# Designing an antibody against the UPF0102 protein alr1796

The binder covers a patch of the cyanobacterial protein alr1796 where a helix rich in lysine and arginine meets a short strand and a loop bearing a tryptophan. All structures and binding effects described here are computed, not measured.

Target: MSHLNIANLGEDFVAQWLQSTGWIILHRQFSCRWGEIDIIAQHTRNNQESILAFVEVKTRSPGNWDDGGRGAITLKKQAKIERTAKIFLAKYPDKAEYICRFDVAIVAYQGISQQDHAAIGEYKFQLQEYIPAAFDCLIY

Starting antibody Fv: VH: EVQLVESGGGLVQPGGSLRLSCAASGFTFDDYAMHWVRQAPGKGLEWVAAIALDDGDTYYADSVKGRFTISADTSKNTAYLQMNSLRAEDTAVYYCSRDSGTGTDDVWGQGTLVTVSS VL: DIQMTQSPSSLSASVGDRVTITCRASQDIEFFLAWYQQKPGKAPKLLIYSADSLQSGVPSRFSGSRSGTDFTLTISSLQPEDFATYYCQQYYSTSGTFGQGTKVEIK

Here is the predicted structure of the unmutated complex.
């Protein structure tokens, strides 16, 4: 009965991908009055600085190329993400020592008729591109 | 030395208009959001409007939507509240405040009184 | 809209008392809760943000806590300058709803 938003499923896919590549997911859909961030994740390396990534997920429908260029984030969207990241860091000041990064994940989906109950229509997601540091981190 | 100074309050008739100003100093104005918060005599605080100065987006309480307009002039480090179609229930002290970068109001002006009365 | 129910509406206390003020949100607001102090004829002053984070310059006798949708402001040892009205505010939604206030009076 309940159908998940395709965008939410794309975010689930990216979160799982990040976990499989060594990231720890700190938050999903971190929202406030000023904006939202799809995924907040950290990557801790044995001999390197920890990275704190604020990840925007762009889920593309089949054949849709109208979303303003691959990987691009509007200035308004960047501002909303930056404001929301500041609020997260104010709550968790120990994370301020991490290397802050704004990343973009582009995923595409298509229907799969042979997966479990094909009459419902399931989707296969594929990570098309992961863009680390897609725009400058201006958080102090 | 961060300061906010409101001006423009006064007595106005119902249906009238008034423009409030909030002059800011001592911080990088464009990096913050500005709010208007009001307090009717003897009552609590009510959030009214906000403007995010980095992208120009504006936000309004339902009670003032369509009647009030928040704006800013970054060259003058000043936020404004244009109030139209004023009603008796708009009578209050109007404060401007700065969003602290934590999403809350860390600096407040002293307020300016708006009285809407026949 | 998110309703903020603040209690008590007023209380009387003596210098040195421990004071506790409660604020309940009508829905989950995560940690997006602030506490303000307001003295008569003055603007509000931010005390606590993010439910439990102390604003710079605020004395350490002030603290905040969260349990689900219940939030508490505590003054561990009341000082003469702490007699004021206290407000909570949610900033989870764009509306930024305040509680009705708690007046702390000298006994």
């Amino acid at each position: 009965m309940s159908h998940l938003n395709i965008a939410n499923l794309g975010e689930d896919f990216v979160a799982q991908w990040l976990q499989s590549t060594g990231w720890i997911i700190l938050h999903r859909q971190f929202s406030c009055r000023w904006g939202e961030i799809d995924i907040i994740a950290q990557h801790t390396r044995n001999n390197q600085e920890s990275i704190l990534a604020f990840v925007e997920v762009k889920t593309r429908s089949p054949g849709n190329w109208d979303d303003g260029g691959r990987g691009a984030i509007t200035l308004k969207k960047q501002a909303k993400i930056e404001r929301t990241a500041k609020i997260f860091l104010a709550k968790y000041p120990d994370k301020a020592e991490y290397i802050c990064r704004f990343d973009v994940a582009i995923v595409a989906y298509q229907g799969i008729s042979q997966q479990d109950h094909a009459a419902i229509g399931e989707y296969k997601f594929q990570l098309q591109e992961y863009i680390p540091a897609a725009f400058d981190c201006l958080i102090y | 030395e961060v300061q906010l100074v409101e001006s423009g309050g006064g007595l106005v008739q119902p249906g009238g208009s008034l423009r409030l100003s909030c002059a800011a100093s001592g911080f990088t104005f464009d990096d913050y959001a500005m709010h208007w918060v009001r307090q009717a005599p003897g009552k609590g605080l009510e959030w009214v409007a906000a403007i995010a100065l980095d992208d120009g987006d504006t936000y309004y309480a339902d009670s003032v939507k369509g009647r009030f307009t928040i704006s800013a002039d970054t060259s003058k480090n000043t936020a404004y509240l244009q109030m139209n179609s004023l009603r008796a229930e708009d009578t209050a002290v109007y404060y401007c405040s700065r969003d602290s970068g934590t999403g809350t109001d860390d600096v407040w002006g002293q307020g300016t009184l708006v009285t809407v009365s026949s | 809209d998110i309703q903020m129910t603040q209690s008590p509406s007023s209380l009387s206390a003596s210098v040195g008392d421990r004071v506790t003020i409660t604020c309940r949100a009508s829905q989950d607001i995560e940690f997006f809760l602030a506490w303000y102090q307001q003295k008569p004829g003055k603007a509000p002053k931010l005390l606590i943000y993010s439910a439990d984070s102390l604003q710079s310059g605020v004395p350490s006798r002030f603290s905040g806590s969260r349990s689900g949708t219940d939030f508490t402001l505590t003054i561990s040892s009341l000082q003469p300058e702490d007699f004021a009205t206290y407000y909570c505010q949610q900033y989870y939604s764009t509306s930024g709803t305040f509680g009705q206030g708690t007046k702390v009076e000298i006994k």

Numbering is sequential along each chain. Binder residues are marked heavy-chain or light-chain. Each variant is compared with the working design, the best so far.

## Variant 1

Does heavy-chain p.Gly101Asp make a better predicted binder?

Result: Yes, a far better one. The CDR-H3 glycine only grazes target Lys86 and Ile87, whereas aspartate packs against Lys86 and forms a salt bridge with it. This charge pairing probably explains the gain, helped by a new bridge from heavy-chain Asp99 to target Arg33, although some CDR-H2 contacts disappear. The substitution is carried forward.

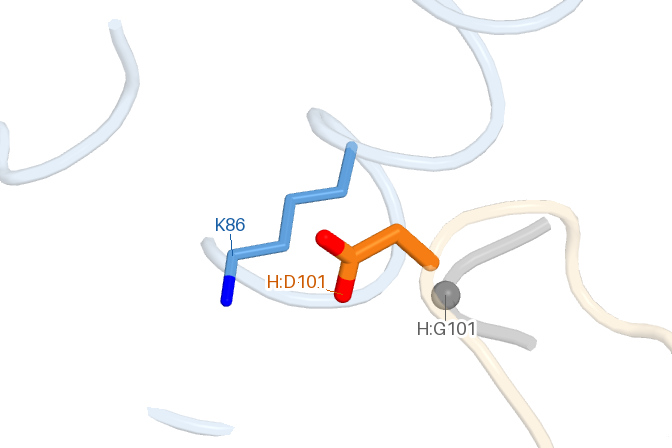
Heavy-chain p.Gly101Asp beside target Lys86, with the old side chain gray, the new one orange and target residues blue. Throughout, dashed lines are the polar contacts of just the one model drawn; some don't hold up in repeat predictions, and the text doesn't count them.

## Variant 2

Is modelled binding tighter or looser after heavy-chain p.Asp57Ile / light-chain p.Tyr92Lys?

Result: Tighter. In CDR-L3, tyrosine barely reaches target Arg33, while lysine hydrogen-bonds to target Ser31, including its backbone. In CDR-H2, isoleucine gives up the aspartate's salt bridge to target Lys80 and finds no lasting partner. The new bonds may outweigh that loss, but neither substitution is tested alone. Both join the working design.

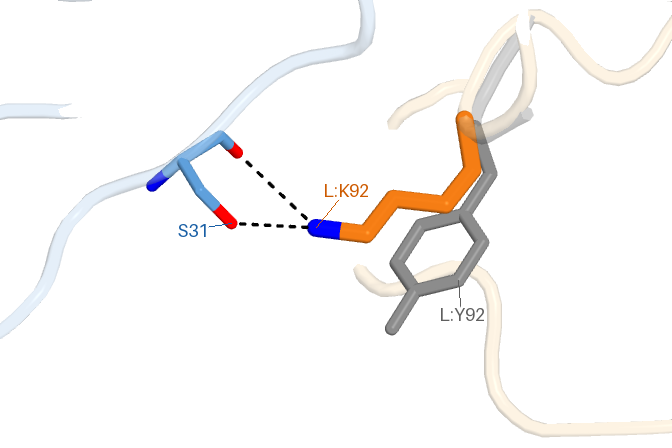
Light-chain p.Tyr92Lys with target Ser31.

## Variant 3

On a budget that covers only predicted improvements, does heavy-chain p.Asp101Leu / light-chain p.Thr94Ser qualify?

Result: It doesn't; predicted binding goes down. Leucine lies against target Trp34 instead of Lys86, and has no charge to offer the lysine. In CDR-L3, threonine brushes target Arg33 and Trp34, serine only Arg33. Losing the acid is a plausible cause, though the two effects cannot be separated.

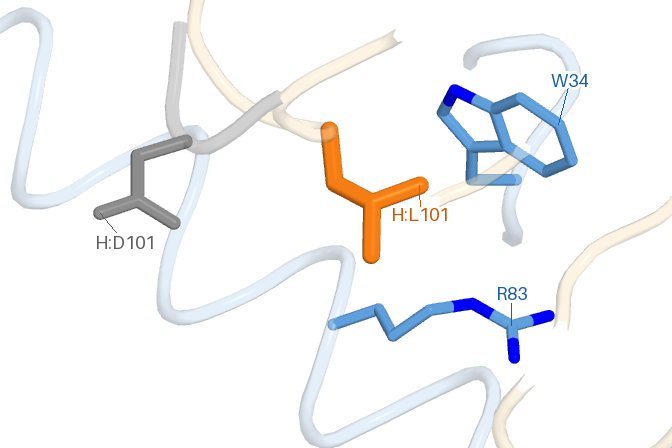
Heavy-chain p.Asp101Leu with target Trp34 and Arg83, the old binder laid onto the new pose.

## Variant 4

Is the heavy-chain p.His35Trp / p.Thr102Tyr variant predicted to bind more strongly than the working design?

Result: No, far more weakly. Beforehand, the CDR-H1 histidine rests against target Trp34 and the CDR-H3 threonine against target Ala90. The variant cannot be placed reliably on the target, so its contacts are unknown. Either larger ring may crowd the interface.

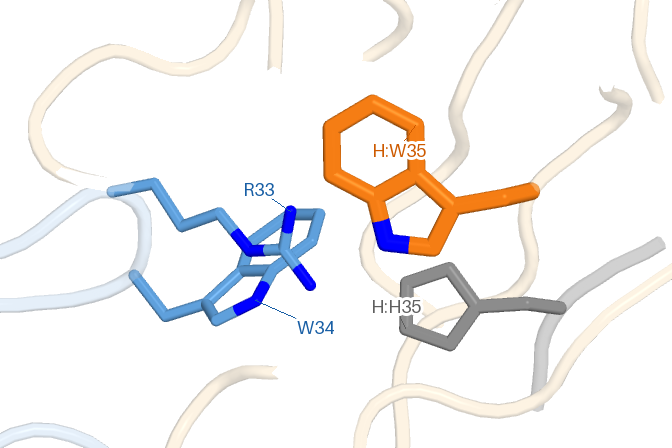
Heavy-chain p.His35Trp with target Arg33 and Trp34.

## Variant 5

In what direction, if any, does light-chain p.Tyr91Phe / p.Ser93Asp move computed binding?

Result: Downward. Phenylalanine keeps the tyrosine's packing on target Arg33 and adds a backbone hydrogen bond to it. Its CDR-L3 neighbor at 93 hardly touches that arginine as either serine or aspartate. The cost may lie elsewhere: heavy-chain Asp99 loses its salt bridge to Arg33.

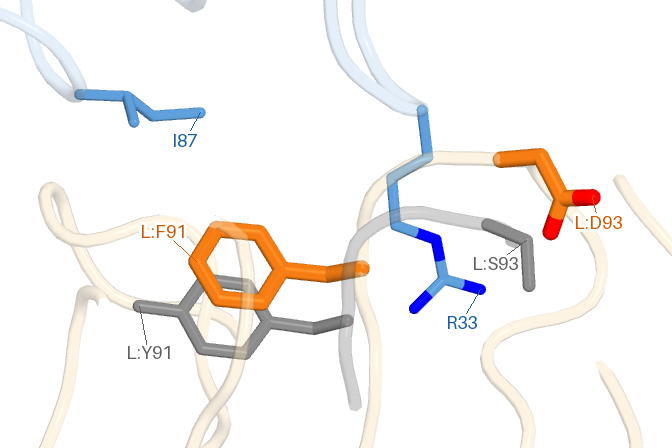
Light-chain p.Tyr91Phe / p.Ser93Asp with target Arg33 and Ile87.

## Variant 6

Does heavy-chain p.Ala52Gly / p.Asp101Gly improve the binder in the model?

Result: No, it makes it far worse. Removing the methyl group at 52, in CDR-H2, ends its packing on target Trp34. Glycine at 101 leaves target Lys86 and only skims Arg83 and Ile87. The drop fits the importance of the aspartate seen in variant 1, though both losses may contribute.

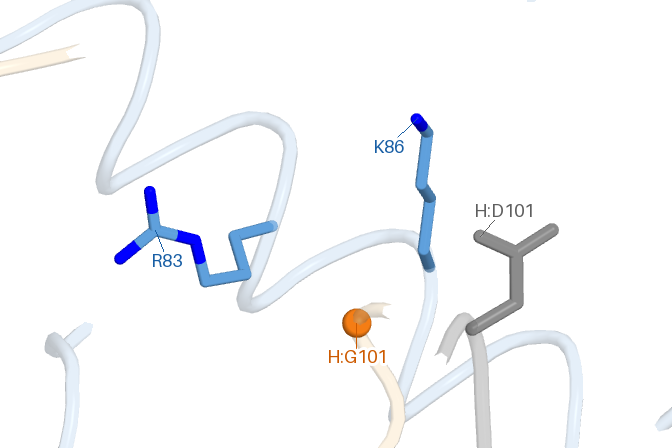
Heavy-chain p.Asp101Gly with target Arg83 and Lys86.

## Variant 7

Should we expect tighter or looser binding after heavy-chain p.Asp101Pro?

Result: Much looser. Where aspartate packs against target Lys86, proline makes only glancing contact with Lys86 and Ile87. Heavy-chain Gly103 also loses its backbone hydrogen bond to target Arg33. Proline may distort the loop, but the missing negative charge is what it shares with leucine and glycine here.

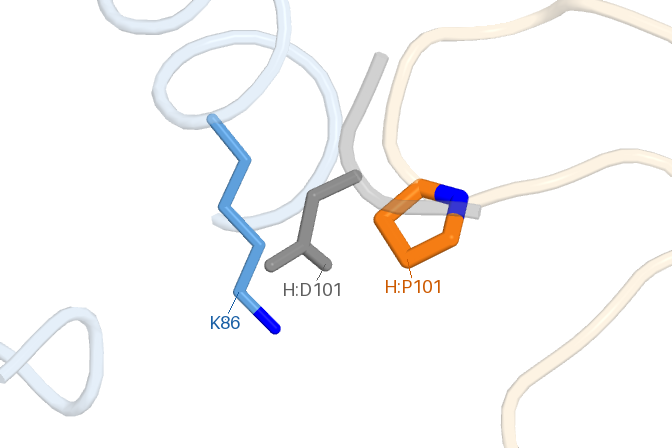
Heavy-chain p.Asp101Pro with target Lys86.

## Variant 8

If only predicted gains are worth paying for, does light-chain p.Tyr91Ser qualify?

Result: It doesn't; predicted binding falls sharply. Serine still packs on target Arg33 and adds a backbone hydrogen bond, so local contacts do not explain the fall. Elsewhere, contacts with target Lys80 and Ala90 are lost. Tyrosine may support the surrounding loops, perhaps partly through its hydroxyl, since the phenylalanine variant also slips.

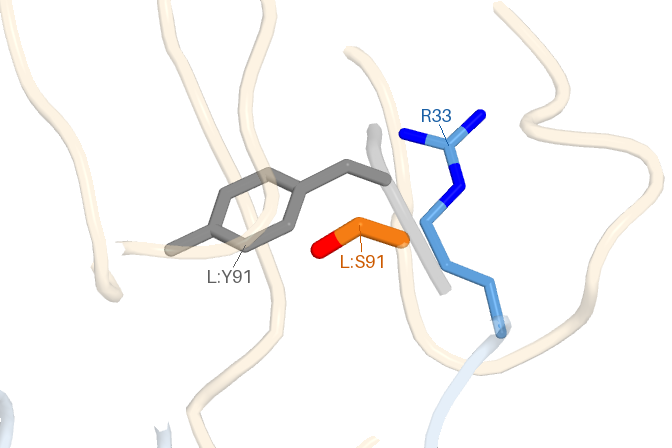
Light-chain p.Tyr91Ser with target Arg33.

## Variant 9

Is heavy-chain p.Ala33Val / p.Ala52Pro a stronger predicted binder than the working design?

Result: Yes, stronger. Both alanines, in CDR-H1 and CDR-H2, pack on target Trp34. Their replacements keep that contact, and valine also reaches target Arg83. Modestly larger nonpolar side chains probably fit the indole ring more snugly, though the credit belongs to the pair. Both are carried forward.

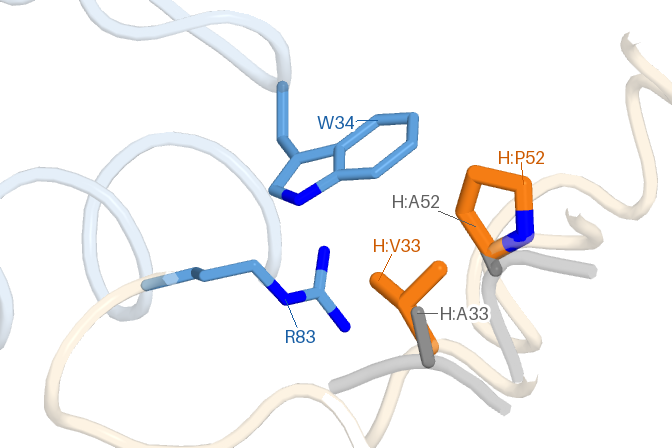
Heavy-chain p.Ala33Val / p.Ala52Pro with target Trp34 and Arg83.

## Variant 10

Which way, if at all, does heavy-chain p.Ser100Ala shift predicted binding?

Result: Steeply downward. Neither side chain at this CDR-H3 position touches the target steadily. However, heavy-chain Asp31 and Val33 lose contact with target Arg83, and heavy-chain Pro52 moves from target Trp34 to Arg83. The serine hydroxyl may help hold the binding site in shape.

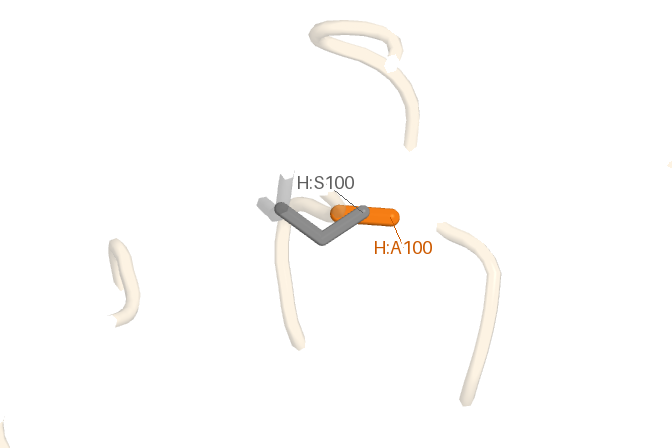
Heavy-chain p.Ser100Ala, with no target residue near enough to draw.

## Variant 11

Does heavy-chain p.Ile57Asp / light-chain p.Phe32Met give a better binder by computation?

Result: No, it's about the same. Isoleucine has no stable contact, while the restored aspartate forms salt bridges with target Lys76 and Lys80. In CDR-L1, methionine keeps the phenylalanine's contact with target Cys32 and adds Phe30 and Ile87. Losses may offset these gains, including the bridge from heavy-chain Asp99 to target Arg33. Neither substitution is kept.

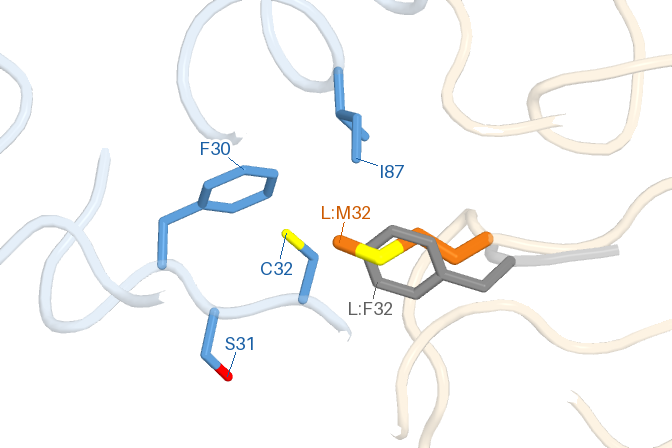
Light-chain p.Phe32Met with target Phe30, Ser31, Cys32 and Ile87.

## Variant 12

Tighter or looser predicted binding after light-chain p.Tyr49Ser?

Result: Far looser. This framework tyrosine packs on target Ala90, whereas serine makes no lasting contact. The ring probably covers a small nonpolar spot on the helix that serine is too short to reach.

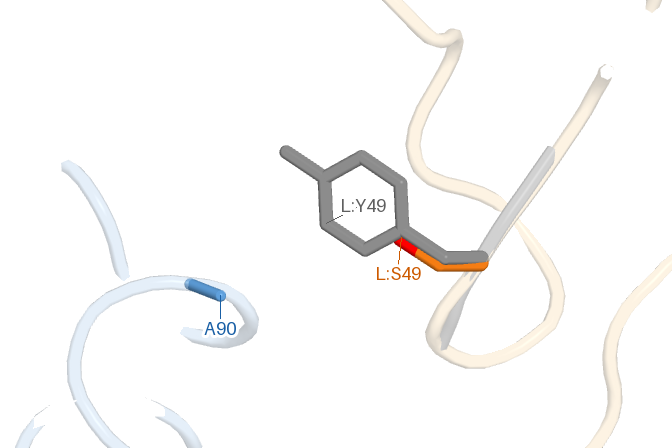
Light-chain p.Tyr49Ser with target Ala90.

## Variant 13

With funds only for variants expected to bind better, does heavy-chain p.Val33Pro / p.Asp105Ser qualify?

Result: It doesn't; predicted binding is flat. Proline, compact and nonpolar like valine, packs on the same target residues, Trp34 and Arg83. Position 105 in CDR-H3 has no steady target contact before or after. The working design stays.

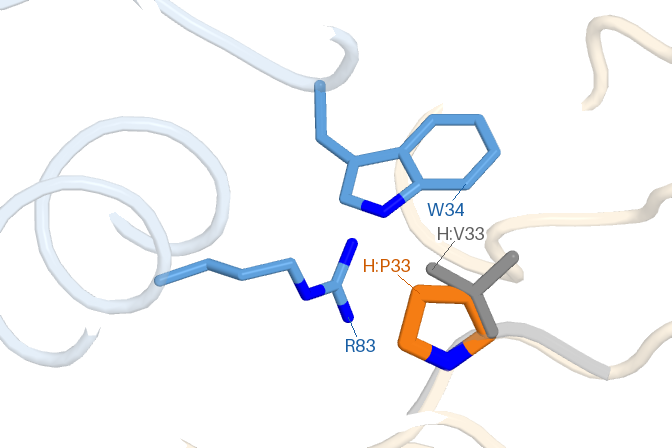
Heavy-chain p.Val33Pro with target Trp34 and Arg83.

## Variant 14

Is heavy-chain p.Asp54Ile / light-chain p.Asp52Glu modelled as a stronger binder than the working design?

Result: No, roughly equivalent. In CDR-H2, isoleucine keeps the packing on target Ala79 but drops the salt bridge to Arg83. In CDR-L2, glutamate loses the aspartate's bridge to target Lys91. These bridges may be worth little, or a new backbone hydrogen bond from heavy-chain Asp99 to Arg83 may compensate. Neither substitution is adopted.

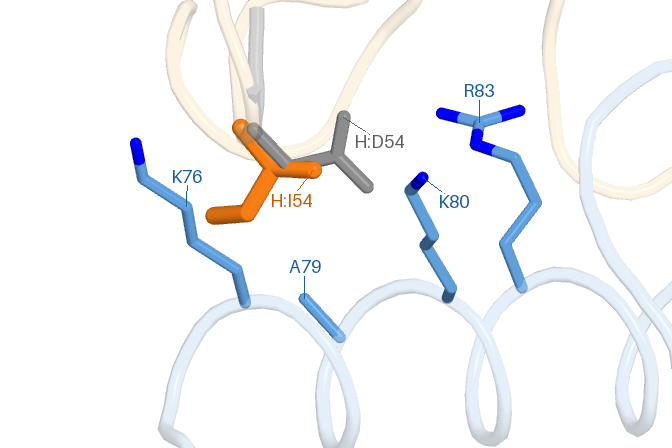
Heavy-chain p.Asp54Ile with target Lys76, Ala79, Lys80 and Arg83.

## The final design

Variant 9 is the best overall, with a confidently modelled interface and far better predicted binding than the start. It carries heavy-chain p.Ala33Val / p.Ala52Pro / p.Asp57Ile / p.Gly101Asp and light-chain p.Tyr92Lys, although that lysine's bonds to target Ser31 do not persist in the final model.

Final sequence: VH: EVQLVESGGGLVQPGGSLRLSCAASGFTFDDYVMHWVRQAPGKGLEWVAAIPLDDGITYYADSVKGRFTISADTSKNTAYLQMNSLRAEDTAVYYCSRDSDTGTDDVWGQGTLVTVSS VL: DIQMTQSPSSLSASVGDRVTITCRASQDIEFFLAWYQQKPGKAPKLLIYSADSLQSGVPSRFSGSRSGTDFTLTISSLQPEDFATYYCQQYKSTSGTFGQGTKVEIK

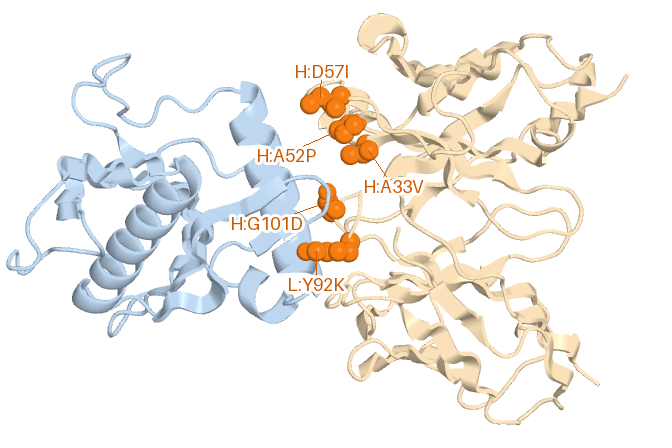
The final complex, target pale blue and binder pale orange, with side chains that differ from the start as orange spheres.

## What this target wants

The predictions favor aspartate at heavy-chain 101, facing target Lys86, and compact nonpolar residues at heavy-chain 33 and 52, against target Trp34. They favor keeping heavy-chain His35 beside that tryptophan and heavy-chain Asp99 paired with target Arg33. Tyrosine is preferred at light-chain 49, on target Ala90, and at light-chain 91, on Arg33. Heavy-chain Ser100 appears to matter without touching the target.

Salt bridges from heavy-chain 54 and 57 and light-chain 52 seem more negotiable, though they are only tested in paired substitutions. The predictions argue against removing the acid at heavy-chain 101, shrinking either tyrosine to serine, or placing large rings at heavy-chain 35 and 102 together.